Q: The target is the KTSC domain-containing protein from Sphingomonadales: MPQAGLTMLGENFVSSAIASGRYHLASCRMSLMFTSGRSFDFCHVPLRIWEGLCAAPSKGRYYNQFIRDKFNCR

The starting antibody Fv, numbered sequentially along each chain, is: VH: QVQLVESGGGLIQPGGSLRLSCAVSGFTISKLISTWVRQAPGKGLEWVSVIFPSGSTYYADSVVGRFTISRDNSKNTLYLQMNSLRAEDTAVYYCASSKFTGETFYSFKYWGQGTLVTVSS VL: DIQMTQSPSTLSASVGDRVTITCRASQSIYSYLAWYQQKPGKAPKLLIYDASSLQSGVPSRFSGSGSGTEFTLTISSLQPDDFATYYCQQNYGASFGTFGQGTKVDIK

The predicted pose of the binder on its target:
């Protein structure tokens, strides 16, 4: 039953911009697959940002406002 | 105004079960990040569990597998089901919430007054 | 797993003193830190969020600073209402909102 703290979260989105995402709880790393076919990695992403993307009515608008250019891995 | 009222605390024997409730008024619970935080007598605050608007739940290692956070949107109420209780679970249990907007991190602004759970023979 | 360590555990101060409490994280939490005040028998009260943002209704003598692994809460001129226990909380990583162990501010 308990698997807290070690989980890779995944979501397939209904979105014209972002097809899917993965979020690793322990490292706070996120990977997004865009509908263009390109994937991008993001680092130091707080859990609430992942949860916000999952709950957002528009994934593309949420991305542009809260994710784009904010969590670069370098 | 968002108000939180906990209930369901009491005395229970080790290995027992207890369900805590947190009635929410002044805001829709499905749009809150909601959490349980406990405080053992004379000790500091310990985060227990969180539920997000998405329905996702997360647990502290000390309670995972024994405790379940849930909500009933029709009753605007948060729950904590506590099973296999141990003496170290003795604490005042607070529910706490923040409004979820998806913009920036929100710290817990809204707190109940707590309900005491005592696990003792 | 992110551990939060506060210092000092207890301090004694007089009304009018400048008080500084430190919170250290075991790894970078960027600015994802909150400060709470708690008085005996009462629920915690949010003071500072996002390391430095003052919560509405909190007196301006409270301020927060820091980023990364080290954070401070400052009370510029201690008032009688400020004798309480203070907690930091990280809200960044997989530990899901761990608290520091607390700092009790006592009257001298």

A: All structures and binding outcomes here are computed predictions, and none is measured in an assay.

Q: What would you expect from VH K31N+S56H with VL A94S?

A: Expect stronger binding, probably, so this candidate becomes the baseline. In CDR-H2, His56 keeps the serine's hydrogen bond to target Glu51 and adds packing against Glu51 and Cys54. A ring that both bonds and covers surface plausibly suits this helix. In CDR-L3, Ser94 only grazes target Ala4, Leu25 and Ala26, whereas the alanine rests against Leu25. VH position 31 has no steady contact either way. The swaps arrive together, so none gets sole credit.

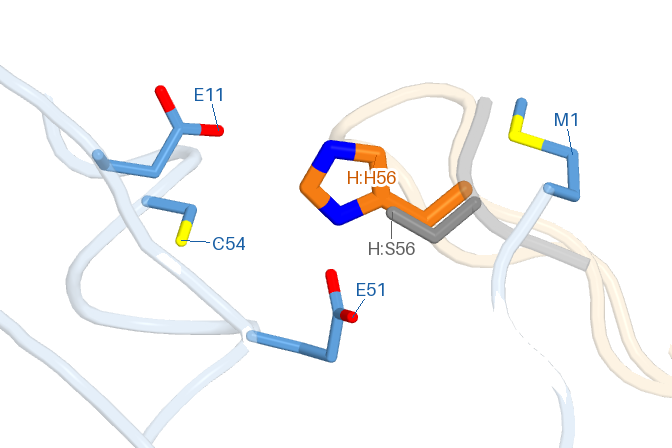
VH S56H near target Glu11, Glu51 and Cys54, with the old side chain gray, the new one orange and target residues blue. Here and below, any dashes link polar atoms that lie close in one sampled model; a bond that most other predictions lack is treated as absent in the text.

Q: What is the impact of VL Y32R+Y92L+G93D on binding strength?

A: Predicted strength falls sharply, and the model cannot place the candidate with confidence. In the baseline, Tyr32 of CDR-L1 lies against target Pro46, Tyr92 of CDR-L3 covers Cys28 and His44, and Gly93 brushes Leu47. Losing both flat rings while adding charges may spoil the fit, but the causes cannot be separated.

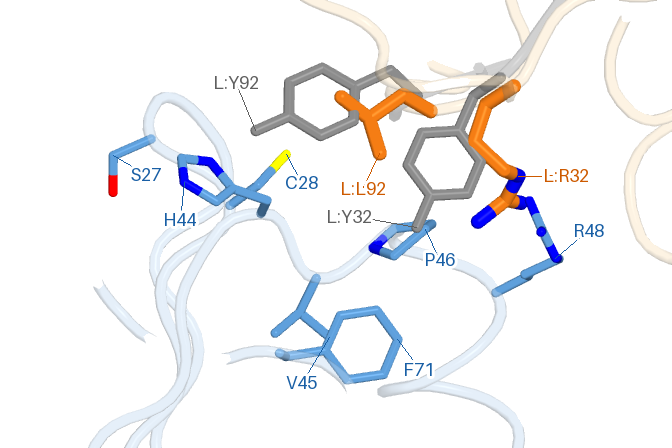
VL Y92L and Y32R laid onto the baseline pose, near target Cys28, His44, Pro46 and Arg48.

Q: True or false: relative to the baseline, VH T57Y+Y58L would favor binding.

A: False; it is predicted to disfavor binding strongly. Tyr58 in CDR-H2 packs against target Leu9, Leu25, Leu47 and Glu51, and hydrogen-bonds to Glu51. Leu58 gives all that up and meets Gln3 instead. Tyr57 just skims target Met1 and Pro2, where the threonine has no steady contact. VH Tyr106 gains target Leu47, while VH His56 loses Cys54. The missing Tyr58 ring and hydroxyl are the likeliest cause.

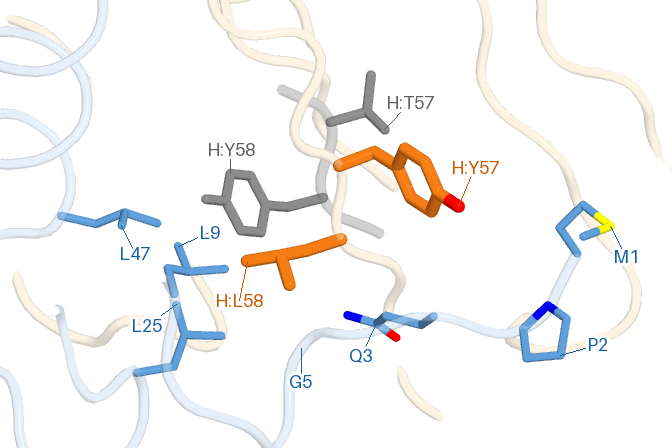
VH Y58L and T57Y near target Met1, Pro2, Gln3, Leu9, Leu25 and Leu47.

Q: In the model, does VH Y106D with VL N91V tighten or loosen the complex?

A: It tightens the modelled complex, and both swaps carry forward. Tyr106 in CDR-H3 only grazes target Arg48, and Asp106 has no steady contact. In CDR-L3, Asn91 lightly touches target Pro46 and Arg48, and Val91 just Arg48. These contacts do not explain the gain.

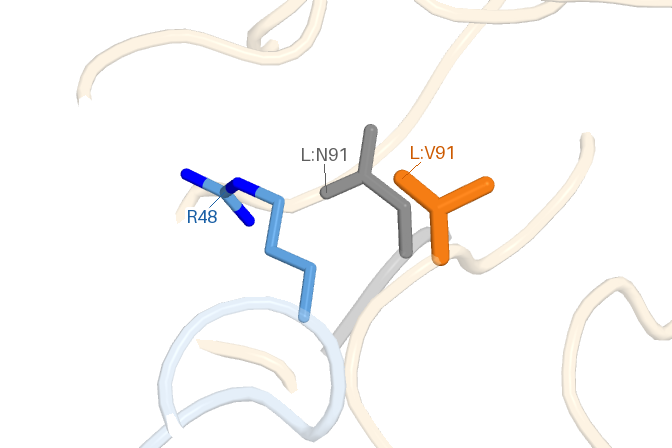
VL N91V beside target Arg48.

Q: Does the VH E103D candidate hold on to the target more tightly?

A: Seemingly yes, by prediction, and it becomes the baseline. Asp103 in CDR-H3 keeps the glutamate's packing against target Phe66 and adds a backbone hydrogen bond with Arg48. The charge is unchanged, so the benefit probably comes from the shorter side chain letting the loop settle closer.

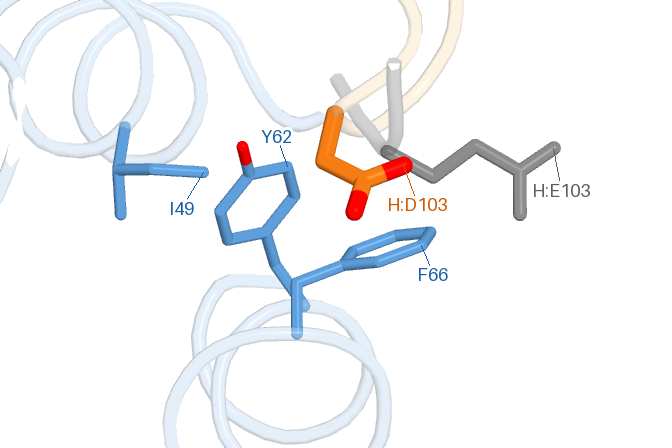
VH E103D among target Ile49, Tyr62 and Phe66.

Q: What would you expect from VH S54I+D103I with VL G93E?

A: Expect much weaker binding. In CDR-H2, Ile54 trades the serine's hydrogen bond to target Glu51 for packing on Cys54. Ile103 keeps target Phe66 but loses the Arg48 bond. VL Glu93 grazes target Cys28 but, unlike the glycine, not Leu47. VL Val91 gains a backbone bond with Arg48, yet VH His56 loses Cys54, VH Phe100 loses Arg48, and VH Gly102 loses its backbone bond to target Tyr62. Greasy contact seems a poor substitute for these polar links, though the blame may be shared.

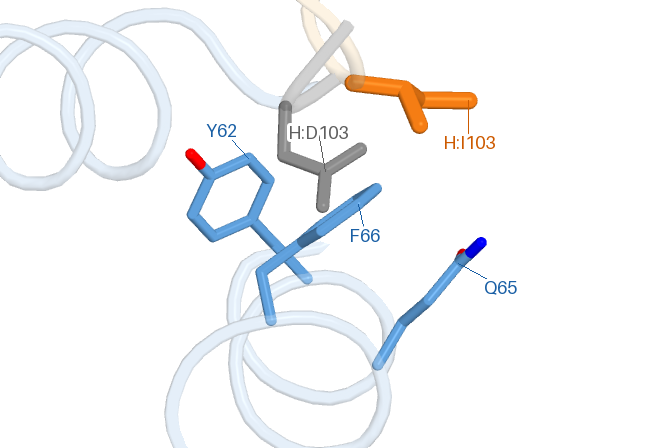
VH D103I near target Tyr62, Gln65 and Phe66, with the old binder laid onto the new pose.

Q: How does VH F52Y affect binding strength?

A: Predicted strength drops steeply. Tyr52 in CDR-H2 sits against target Leu47, Arg48 and Glu51, just as the phenylalanine does. The losses lie elsewhere: VH Gly102 and Asp103 give up their backbone bonds with target Tyr62 and Arg48, and VL Tyr32 leaves Arg48. Perhaps the site has no room for a hydroxyl, and making room disturbs the neighboring loops.

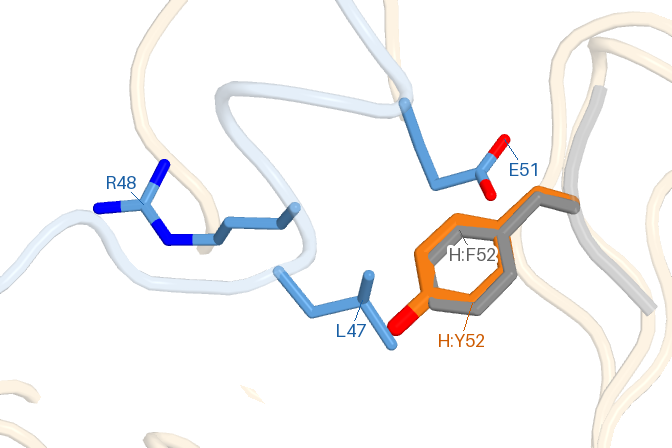
VH F52Y beside target Leu47, Arg48 and Glu51.

Q: True or false: VH F52R+F100V+G102W would favor binding.

A: False; predicted binding is far poorer, with no reliable placement on the target. The swaps remove the Phe52 ring from target Leu47, Arg48 and Glu51, and the Phe100 ring of CDR-H3 from Arg48 and Gly52. They also put a bulky tryptophan where Gly102 bonds to target Tyr62. Any of these could be responsible.

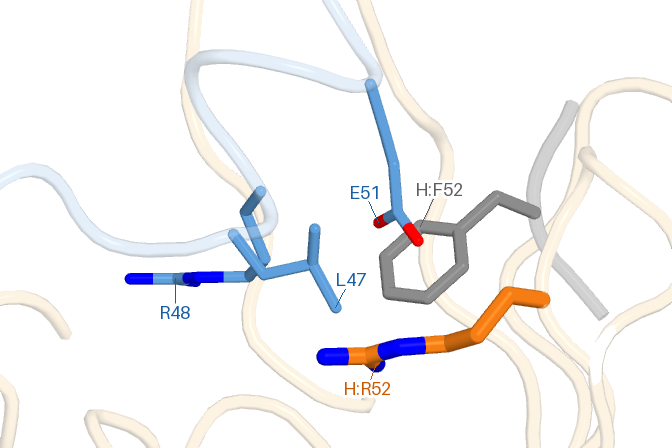
VH F52R beside target Leu47, Arg48 and Glu51.

Q: Does VH F52D with VL Y32N tighten or loosen the modelled complex?

A: It loosens it greatly, leaving no trustworthy pose. In the baseline, VH Phe52 and VL Tyr32 both lean on target Arg48, and Tyr32 also covers Pro46. Small polar side chains probably cannot replace those ring faces, and Asp52 would bring negative charge near target Glu51.

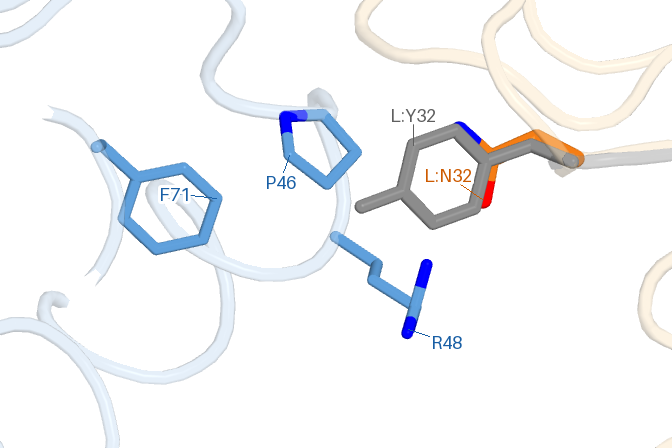
VL Y32N laid onto the baseline pose, near target Pro46, Arg48 and Phe71.

Q: Does the VH Y58D candidate hold on more tightly?

A: Seemingly not; its predicted grip is far looser, and its position is uncertain. Aspartate is presumably too short and polar to cover target Leu9, Leu25 and Leu47. It also replaces a hydrogen-bond donor to target Glu51 with a like charge.

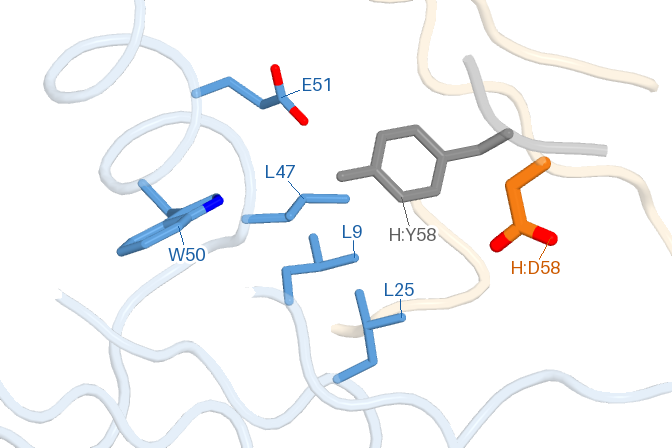
VH Y58D near target Leu9, Leu25, Leu47, Trp50 and Glu51.

Q: What would you expect from VL G93V?

A: Expect a large loss of binding. The glycine only brushes target Cys28 and Leu47, and the valine only Cys28, yet the pose shifts and VH Gly102 loses its bond to target Tyr62. CDR-L3 may need glycine's small size or backbone freedom here, which would also fit the poor predictions for the candidates carrying aspartate and glutamate.

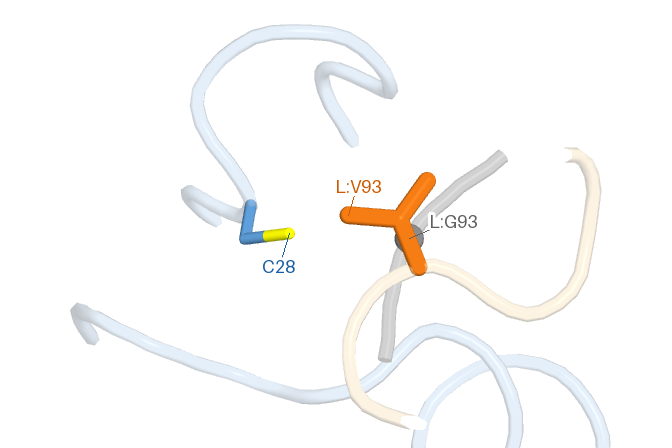
VL G93V beside target Cys28.

Q: What does VL Y32F do to binding strength?

A: Predicted strength decreases. Phe32 keeps the tyrosine's packing against target Pro46 and Arg48, so the contacts do not explain the loss. Only the hydroxyl is gone, which suggests that it contributes alongside the ring.

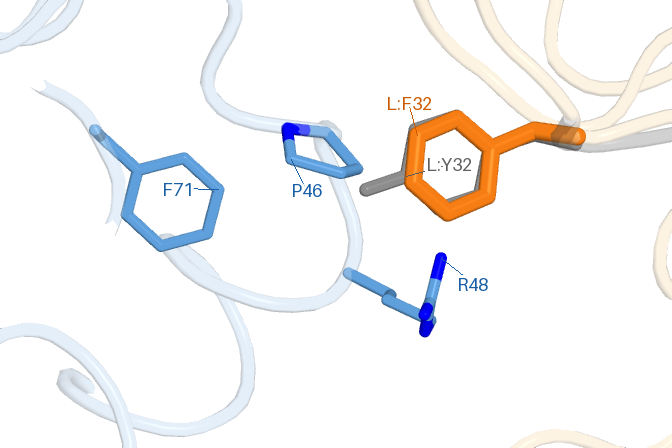
VL Y32F near target Pro46, Arg48 and Phe71.

Q: True or false: VH H56Q would favor binding.

A: False; the model strongly disfavors it. Gln56 still bonds to and lies against target Glu51, but no longer packs on Cys54. The backbone bonds from VH Gly102 and Asp103 to target Tyr62 and Arg48 also disappear. Bonding to Glu51 is apparently not enough, and histidine's rigid ring may help seat the binder.

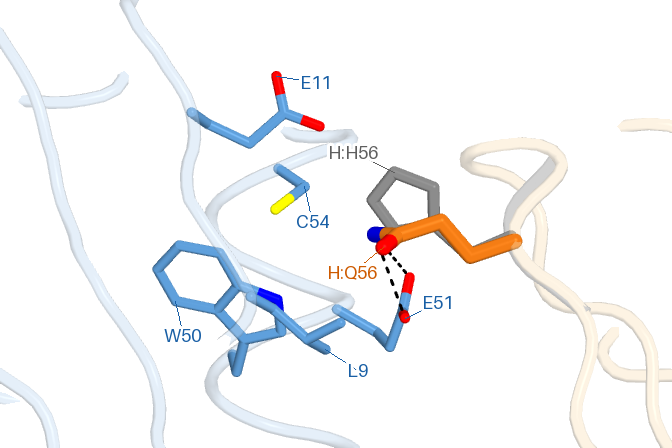
VH H56Q near target Leu9, Glu11, Trp50, Glu51 and Cys54.

Q: In the model, does VH F52L with VL S94A tighten or loosen the complex?

A: It loosens the modelled complex severely, and no dependable pose emerges. VL Ser94 rests on target Leu25 in the baseline, but alanine does so too in the starting design. Suspicion therefore falls mainly on VH Leu52, which is hydrophobic but lacks a flat face to lay across target Leu47, Arg48 and Glu51.

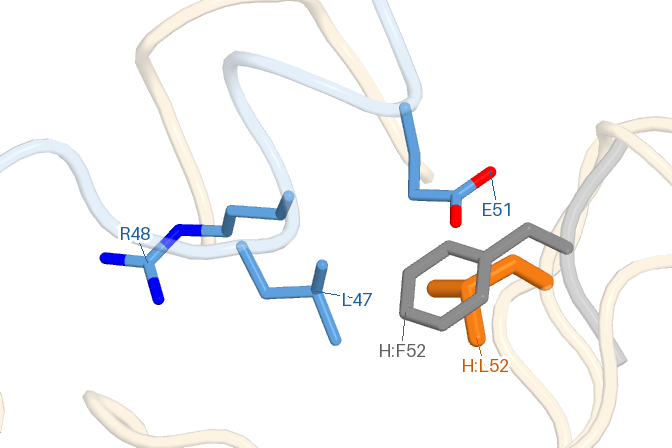
VH F52L beside target Leu47, Arg48 and Glu51.

Q: Does the VH P53I+S54Y+D103V candidate hold on more tightly?

A: Seemingly not; its computed grip weakens greatly. In CDR-H2, Ile53 presses on target Ala55, which the proline only grazes. Tyr54 reaches target Glu11, Cys54 and Ala55 but forfeits the Glu51 bond. Val103 keeps target Phe66 without the Arg48 bond. VH Phe100 gains target Tyr62, while VH His56 loses Cys54, Tyr58 loses Leu9, and Gly102 loses its Tyr62 bond. The added packing apparently cannot repay these losses.

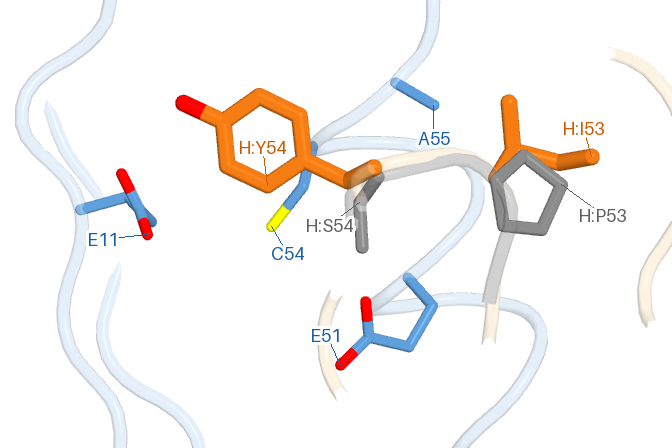
VH S54Y and P53I near target Glu11, Glu51, Cys54 and Ala55.

Q: What would you expect from VH S54W?

A: Expect far weaker binding. Trp54 lies on target Cys54 and Ala55 in place of the serine's bond to Glu51. VH Tyr58 also stops packing on Glu51, and VH Asp103 loses its Arg48 bond. This single swap, like the candidates with isoleucine and tyrosine here, suggests that a small hydrogen-bond donor matters more than bulk.

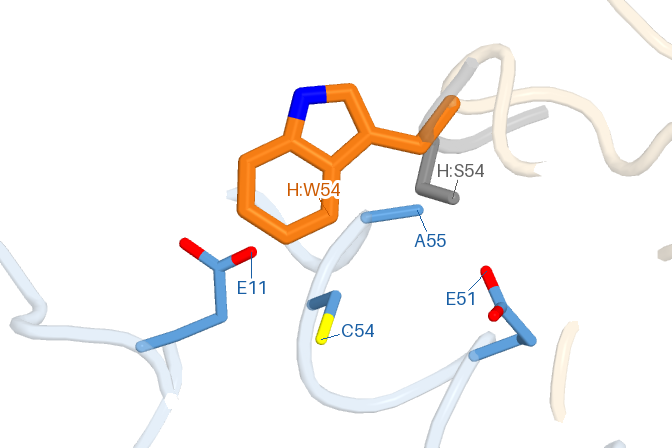
VH S54W near target Glu11, Glu51, Cys54 and Ala55.

Q: What is the impact of VH Y58N on binding strength?

A: Predicted strength falls heavily, and the model finds no convincing placement. Asparagine is neutral and can donate a hydrogen bond, so charge repulsion cannot be the whole story at this position. With the leucine and aspartate results, it suggests a need for tyrosine's ability to cover target Leu9, Leu25 and Leu47 while reaching Glu51.

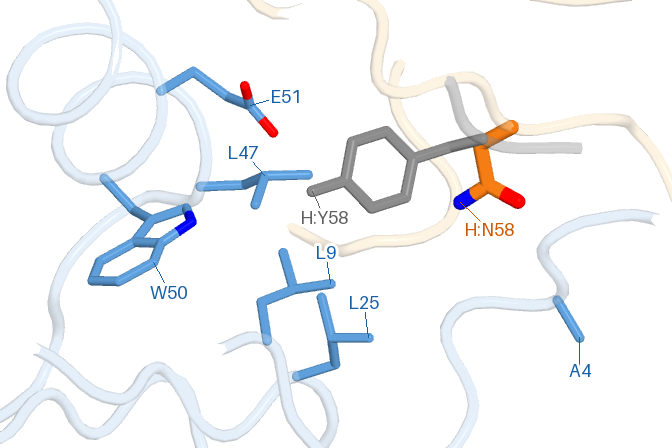
VH Y58N near target Leu9, Leu25, Leu47, Trp50 and Glu51.

Q: Which design comes out best overall?

A: The one carrying VH K31N+S56H+E103D+Y106D and VL N91V+A94S. It is predicted to bind far better than the start, with a confidently modelled interface.

Its sequence is: VH: QVQLVESGGGLIQPGGSLRLSCAVSGFTISNLISTWVRQAPGKGLEWVSVIFPSGHTYYADSVVGRFTISRDNSKNTLYLQMNSLRAEDTAVYYCASSKFTGDTFDSFKYWGQGTLVTVSS VL: DIQMTQSPSTLSASVGDRVTITCRASQSIYSYLAWYQQKPGKAPKLLIYDASSLQSGVPSRFSGSGSGTEFTLTISSLQPDDFATYYCQQVYGSSFGTFGQGTKVDIK

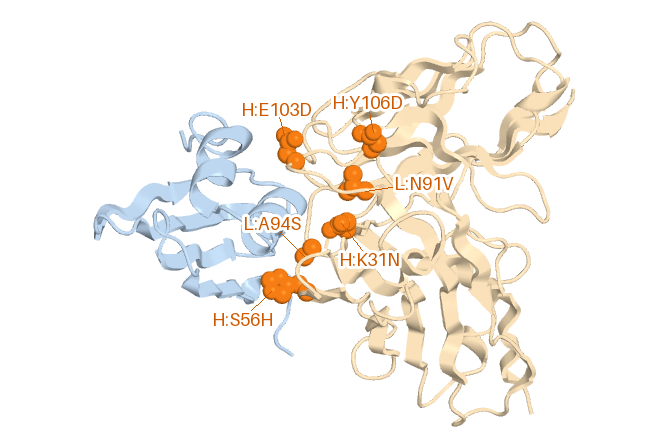
The whole final complex, target pale blue and binder pale orange, with side chains that differ from the start as orange spheres.

Q: What does this target want from a binder?

A: The predictions favor hydrogen-bond donors around target Glu51: a small serine at VH 54, histidine at VH 56, which also meets Cys54, and tyrosine at VH 58, which also covers the leucine patch. At VH 52, they favor a plain phenylalanine ring across target Leu47, Arg48 and Glu51.

In CDR-H3, they favor the short Asp103 against target Phe66, with backbone bonds from Asp103 to Arg48 and from Gly102 to Tyr62. VH Phe100 and Phe105 add packing on target Arg48.

VL supplies rings too: Tyr30 on target His44, Tyr32 on Pro46 and Arg48, Phe96 on Leu47, and Tyr92 on Cys28, His44 and Pro46, with a backbone bond to Leu47. Of these, only Tyr32 is changed alone, and the model prefers it with its hydroxyl.

The predictions argue against a side chain at VL 93, bulk at VH 54, and non-aromatic residues at VH 52 or 58. They also warn against judging a swap by its own contacts, since even a conservative change in CDR-H2 can cost CDR-H3 its backbone bonds to the target.